Side-chain replacements in a minibinder against a cupin protein

The target is a putative RmlC-like cupin family protein from Actinomycetes.

Target sequence: MHYLATGESTGGQYGLYRWDMGAEPGRGAGAHFHRTMSESFFVLSGTVALYDGDRWVDASPGDFLFVPPGGIHAFDNPRGAASMLVLFAPGAPREAYFEELAEIVESGRRLSEQEWTDLYHRHDQYMV

Starting minibinder sequence: SSGIELLGSEEAVIRLFIALVRQAKEVFPGLTVPQLIRSGPGTPEERRHRRRLLEAFLEAARDDPEASRIIRAMLER

All structures and binding outcomes here are computer predictions, not measurements.

The first variant, Gln35Thr/Ile37Val, alters a binder strand whose Gln35 and Ile37 form backbone hydrogen bonds with target Phe66 and Phe64, respectively. The pair is predicted to be very harmful, so the starting design remains the incumbent, the best so far. No reliable binding pose emerges, and neither replacement can be blamed alone.

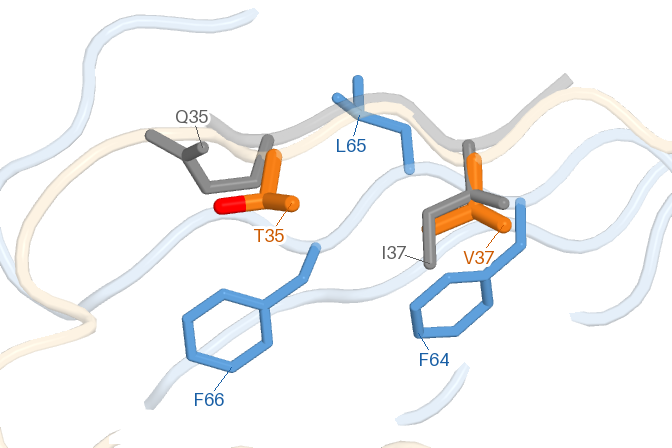
Gln35Thr/Ile37Val beside target Phe64, Leu65 and Phe66, with old side chains gray, new ones orange and target residues blue. Here and below, any dashes link polar atoms that lie close in one sampled model; the description keeps to bonds found in a majority of the models.

Gly3Ala adds a methyl group in the binder's first helix, where glycine only grazes target Phe42, Leu44, Pro61 and Gly62. It is predicted to be helpful and joins the incumbent. Ala3 rests against target Leu44 and Pro61 and makes a backbone hydrogen bond with Leu44. The methyl probably fills a small gap while steadying the helix.

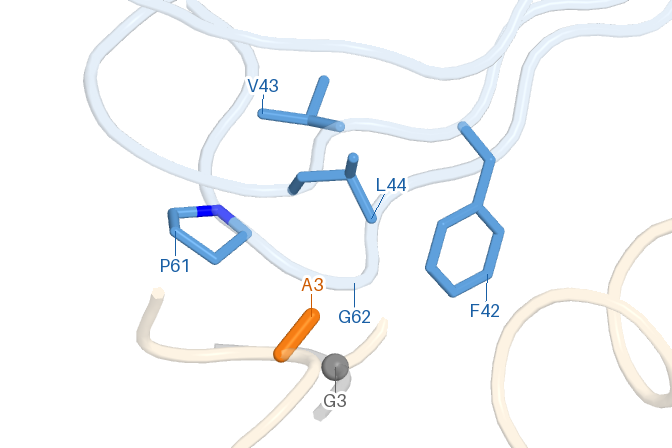
Gly3Ala near target Phe42, Leu44 and Pro61.

Leu36Ile reshapes a strand residue lying against target Val57 and Leu65. The predicted effect is harmless but neutral, and leucine stays. Isoleucine reaches the same partners, suggesting that either branching pattern suits this hydrophobic patch.

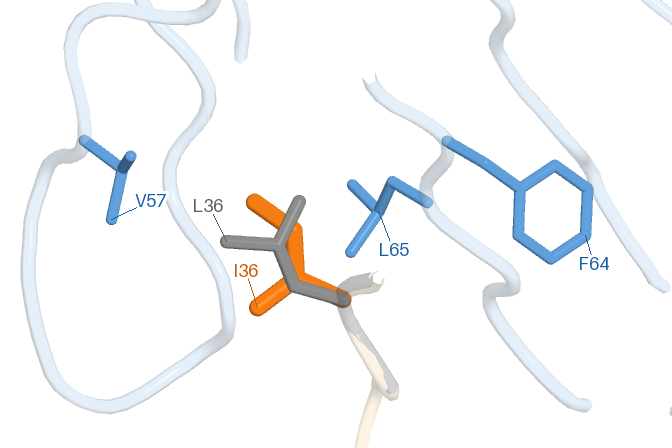
Leu36Ile with target Val57, Phe64 and Leu65.

Arg38Glu reverses the charge of a loop residue that forms a salt bridge with target Asp63 and a hydrogen bond to the backbone of target Asp58. This is predicted to be harmful. Glutamate loses both interactions and puts its negative charge near Asp63, so repulsion is a likely cause.

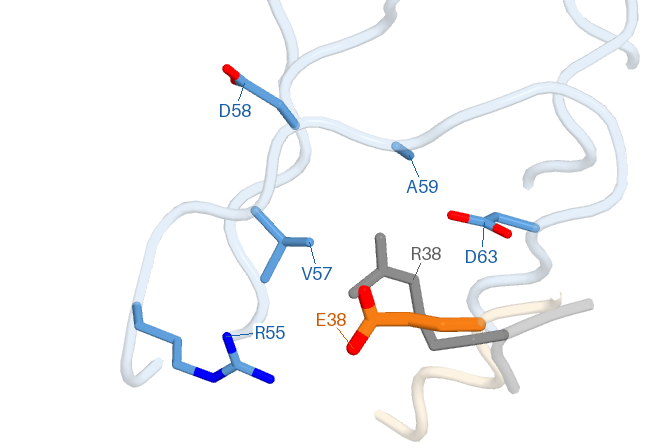
Arg38Glu near target Asp58 and Asp63.

In the binder's second helix, Phe17Lys replaces a ring nestled among target Leu16, Ser40, Phe41, Phe42, Phe64, Leu85, Val86 and Leu87. The replacement is predicted to be severely harmful. The binder adopts a different pose, with lysine just brushing target Gln13. Burying a charge in that largely hydrophobic pocket would presumably cost too much.

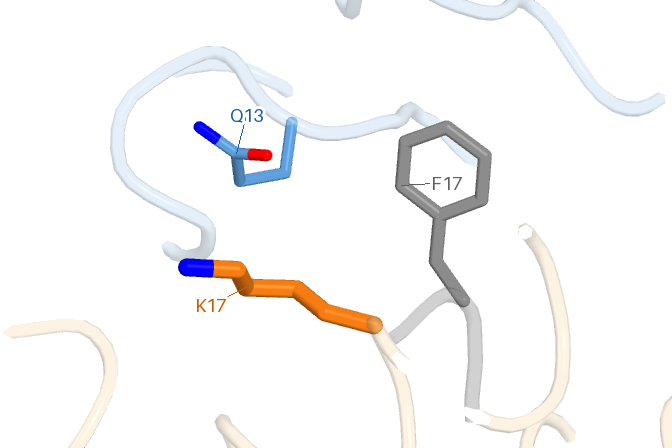
Phe17Lys near target Gln13, with the old binder overlaid on the new pose.

Leu20Val shortens a side chain on the same helix that touches target Phe42 and Phe64. It is predicted to be very harmful. Valine keeps only Phe64, and binder Lys25 loses contact with target Phe66. Shorter reach and valine's poorer fit to helices may both contribute.

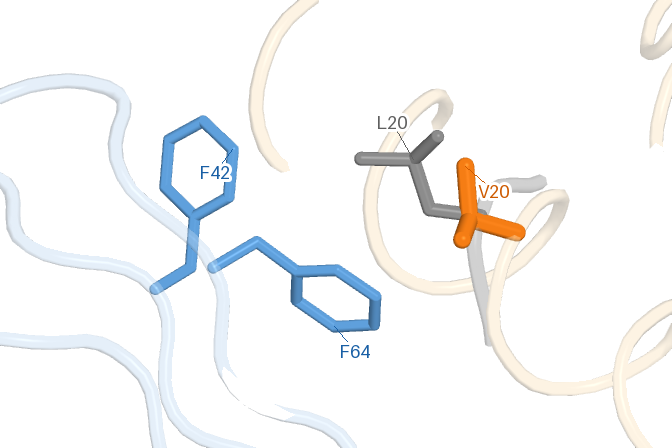
Leu20Val beside target Phe42 and Phe64.

Thr32His changes a binder loop residue that skims target Pro68, Gly70 and Gly71. The prediction is that it is harmful, and threonine stays. Histidine gains a hydrogen bond to the backbone of target Pro69, so the contacts do not explain the setback.

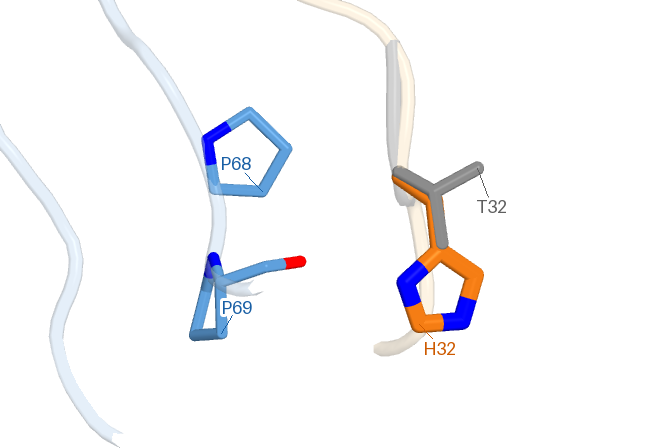
Thr32His with target Pro68 and Pro69.

Leu16Gln puts a polar amide in the binder's second helix, where leucine leans on target Phe42. Predicted to be very helpful, it joins Gly3Ala in the incumbent. Glutamine hardly meets Phe42, while binder Leu6 gains contact with target Pro61. Other contacts disappear, including the salt bridge from binder Glu10 to target Arg18. The binder may settle more comfortably, but these changes do not readily account for so large a gain.

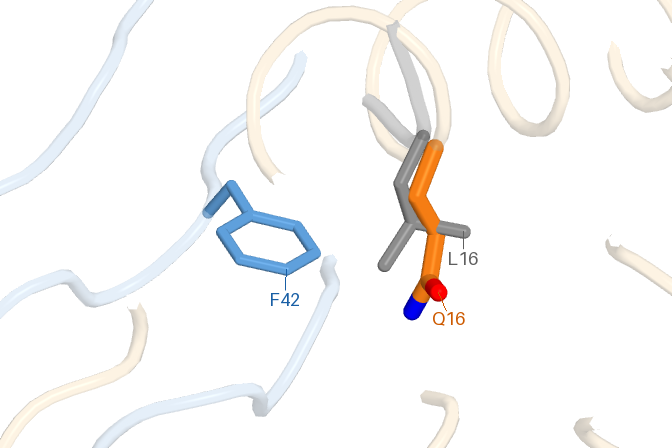
Leu16Gln beside target Phe42.

Pro34Phe/Ile37Met alters a loop proline touching target Asp52, Leu65, Val67 and Gly71, along with the strand residue paired with target Phe64. Together they are predicted to be highly harmful. Methionine preserves the pairing and phenylalanine reaches further target residues, but binder Ala3 and Leu6 both leave target Pro61. Added bulk here may dislodge the first helix.

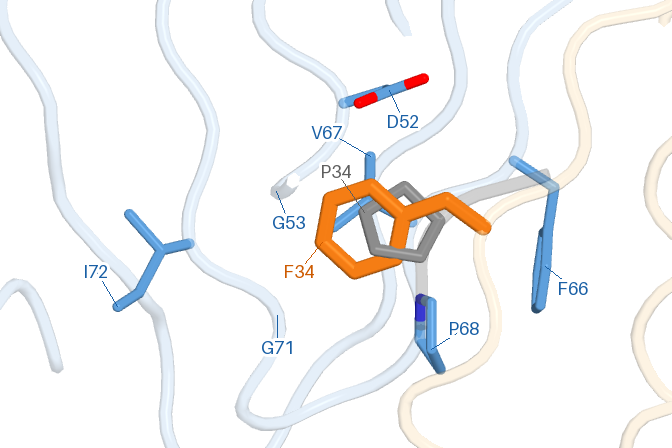
Pro34Phe among target Asp52, Gly53, Val67, Pro68 and Ile72.

Pro34Asp/Arg38Asp places acids at the proline next to target Asp52 and the arginine bridged to target Asp63. This variant is predicted to be very harmful. It yields no dependable pose. Each new aspartate would face a like charge, a plausible cause, though their effects cannot be separated.

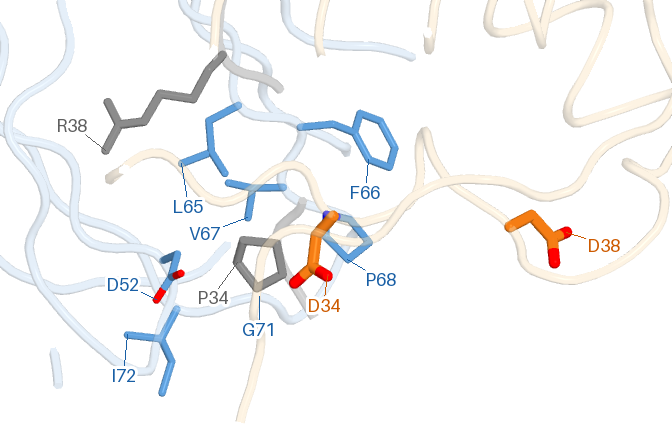
Pro34Asp/Arg38Asp, with target Asp52, Leu65 and Val67 among the residues drawn.

Phe17Trp/Thr32Phe enlarges both the ring in the hydrophobic pocket and the residue skirting the target's Pro68 to Gly71 loop. The combination is predicted to be severely harmful, and the binder cannot be placed with confidence. Tryptophan may overfill the pocket, although the new Phe32 could also be responsible.

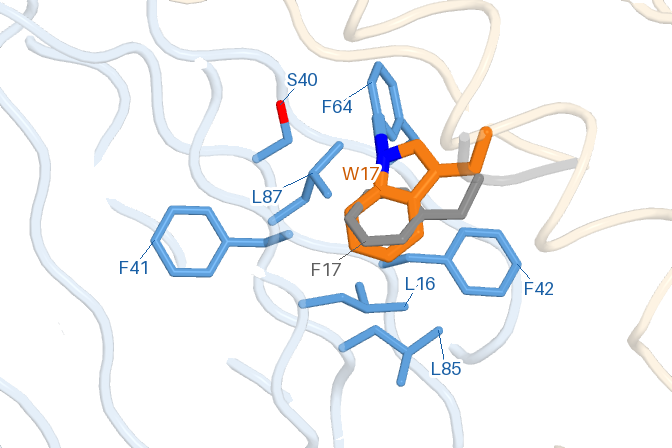
Phe17Trp with target Leu16, Phe42, Phe64, Leu85 and Leu87.

Ala3Ile enlarges the alanine tucked against target Leu44 and Pro61. It is predicted to be harmful. Isoleucine additionally touches target Phe42 and Gly62 but loses the backbone hydrogen bond to Leu44, and binder Leu6 leaves Pro61. The larger group probably holds the backbone too far away.

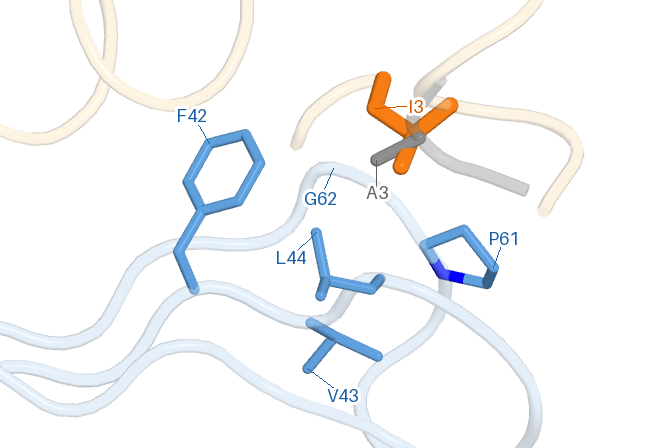
Ala3Ile among target Phe42, Leu44, Pro61 and Gly62.

Thr32Glu/Pro34Leu replaces the threonine at the edge of the target's Pro68 to Gly71 loop and the proline against target Asp52, Leu65, Val67 and Gly71. The predicted effect is very harmful. Glutamate finds no lasting partner, and leucine retains only Asp52. Losing proline's compact, rigid ring may matter, but this pair does not isolate it.

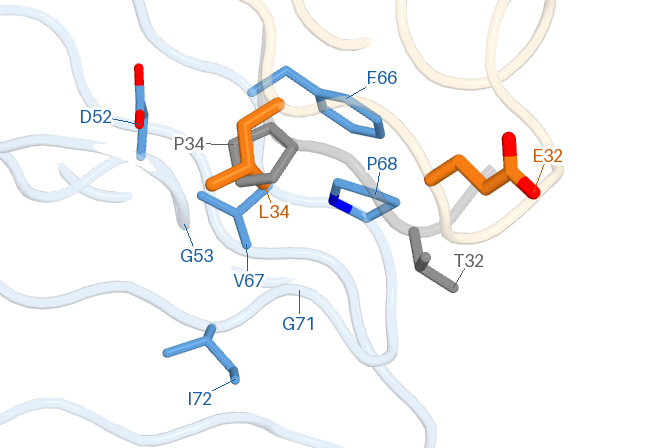
Thr32Glu/Pro34Leu near target Asp52, Val67, Pro68 and Gly71.

Pro34Arg changes that same proline alone, setting a positive charge near target Asp52. It is predicted to be highly harmful, leaving no trustworthy pose. Since variants with aromatic, acidic, aliphatic and basic residues here all fare badly, proline's shape probably matters more than charge pairing.

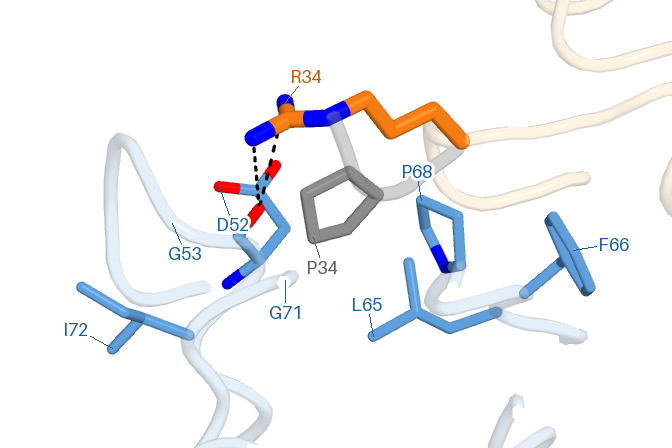
Pro34Arg with target Asp52, Leu65 and Gly71.

Ala3Gln brings a longer, polar side chain to the position bonded to the backbone of target Leu44. This is predicted to be very harmful. Glutamine makes no stable contact, the pose shifts, and binder Phe17 loses touch with target Leu16. As with isoleucine, the site appears to have little room beyond a methyl.

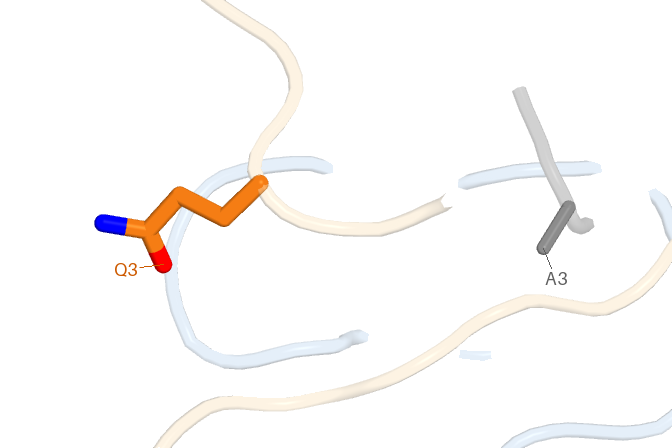
Ala3Gln, with the old binder overlaid on the new pose.

Thr32Arg/Gln35Ile changes the threonine bordering target Pro68 to Gly71 and the glutamine paired with the backbone of target Phe66. The variant is predicted to be harmless but no better, so the incumbent stands. Arginine touches Pro68 and hydrogen-bonds to the Pro69 backbone, while isoleucine keeps the strand pairing and lies against Phe66. Binder Pro34 loses target Val67 and Gly71, perhaps offsetting those gains.

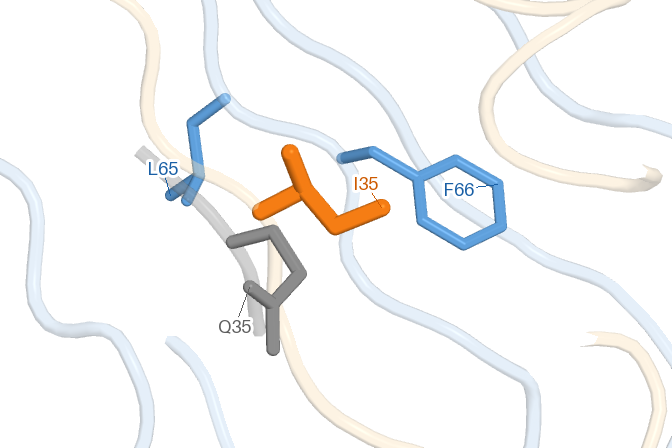
Gln35Ile beside target Leu65 and Phe66.

Thr32Gly/Gly40Arg removes the side chain near target Pro68 to Gly71 and adds one at a loop position in faint contact with target Asp63. The pair is predicted to be helpful, and both replacements enter the incumbent. Gly32 forms backbone hydrogen bonds with target Pro69 and Gly71, and binder Leu31 now meets Pro69, while Arg40 still only grazes Asp63. Glycine may let the loops draw closer, but neither replacement is tested alone.

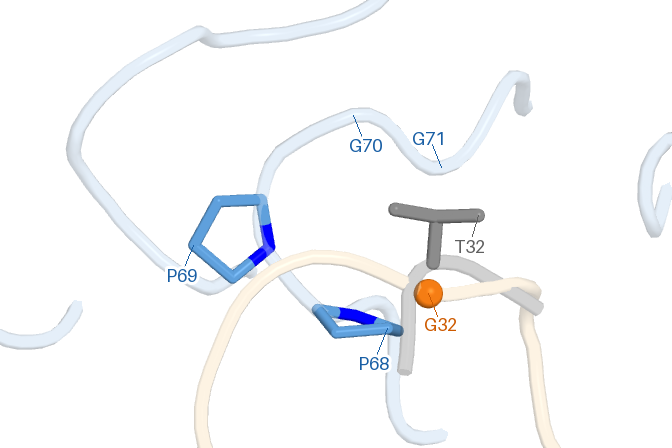
Thr32Gly alongside target Pro68, Pro69, Gly70 and Gly71.

Glu10Met/Phe17Tyr replaces a second-helix glutamate that now scarcely reaches target Arg18, and adds a hydroxyl to the ring in the hydrophobic pocket. The result is predicted to be very harmful. The pose shifts, Met10 touches target Leu87, Tyr17 has no consistent partner, and binder Ala3 loses target Leu44. The pocket may not accommodate a hydroxyl, though methionine could share the blame.

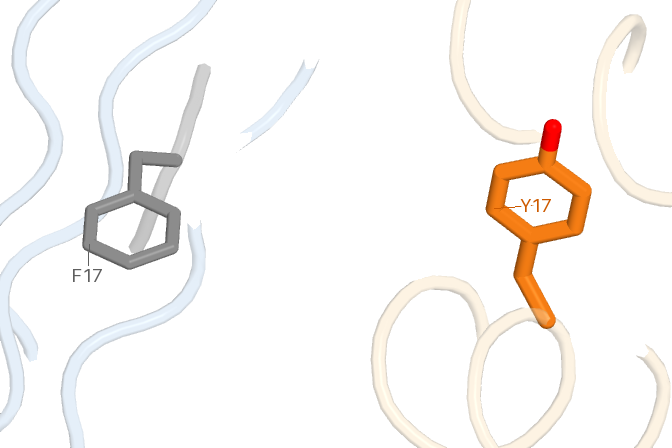
Phe17Tyr, with the old binder overlaid on the new pose.

The best design overall carries Gly3Ala/Leu16Gln/Thr32Gly/Gly40Arg. It is predicted to bind far better than the starting design, with a confidently modelled interface.

Final sequence: SSAIELLGSEEAVIRQFIALVRQAKEVFPGLGVPQLIRSRPGTPEERRHRRRLLEAFLEAARDDPEASRIIRAMLER

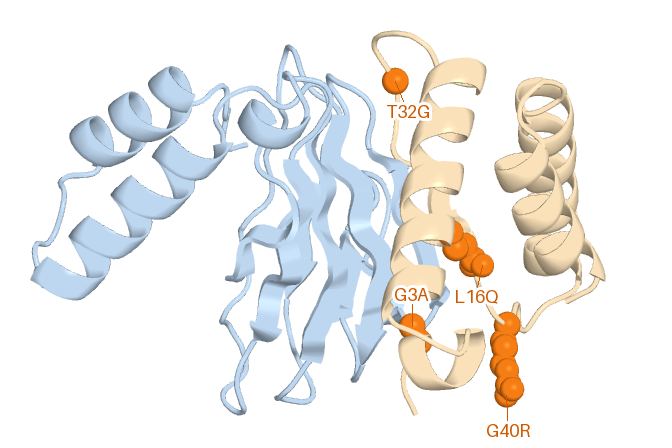
The final complex, with the target pale blue, the binder pale orange and side chains that differ from the start as orange spheres.

Against this target, the predictions favor a hydrophobic helix face laid across the target's strands. Binder Phe17 occupies the pocket around target Phe42, Phe64, Leu85 and Leu87, supported by binder Val13, Leu20 and Val21. Every variant replacing Phe17 fares much worse, as does shortening Leu20 to valine. More hydrophobicity is not always better, however: binder position 16 strongly prefers glutamine to leucine.

The predictions also favor a short binder strand, positions 35 to 37, paired through its backbone with target Phe64 and Phe66. Position 36 accepts leucine or isoleucine, while the flanks do best with proline at 34 and arginine at 38 facing target Asp63. Small residues appear to suit places where the backbones meet: alanine at binder position 3 and glycine at 32, the latter seen only together with Arg40. The changes to avoid are side chains larger than alanine at position 3, an acid at 38, and the loss of Phe17 or Pro34.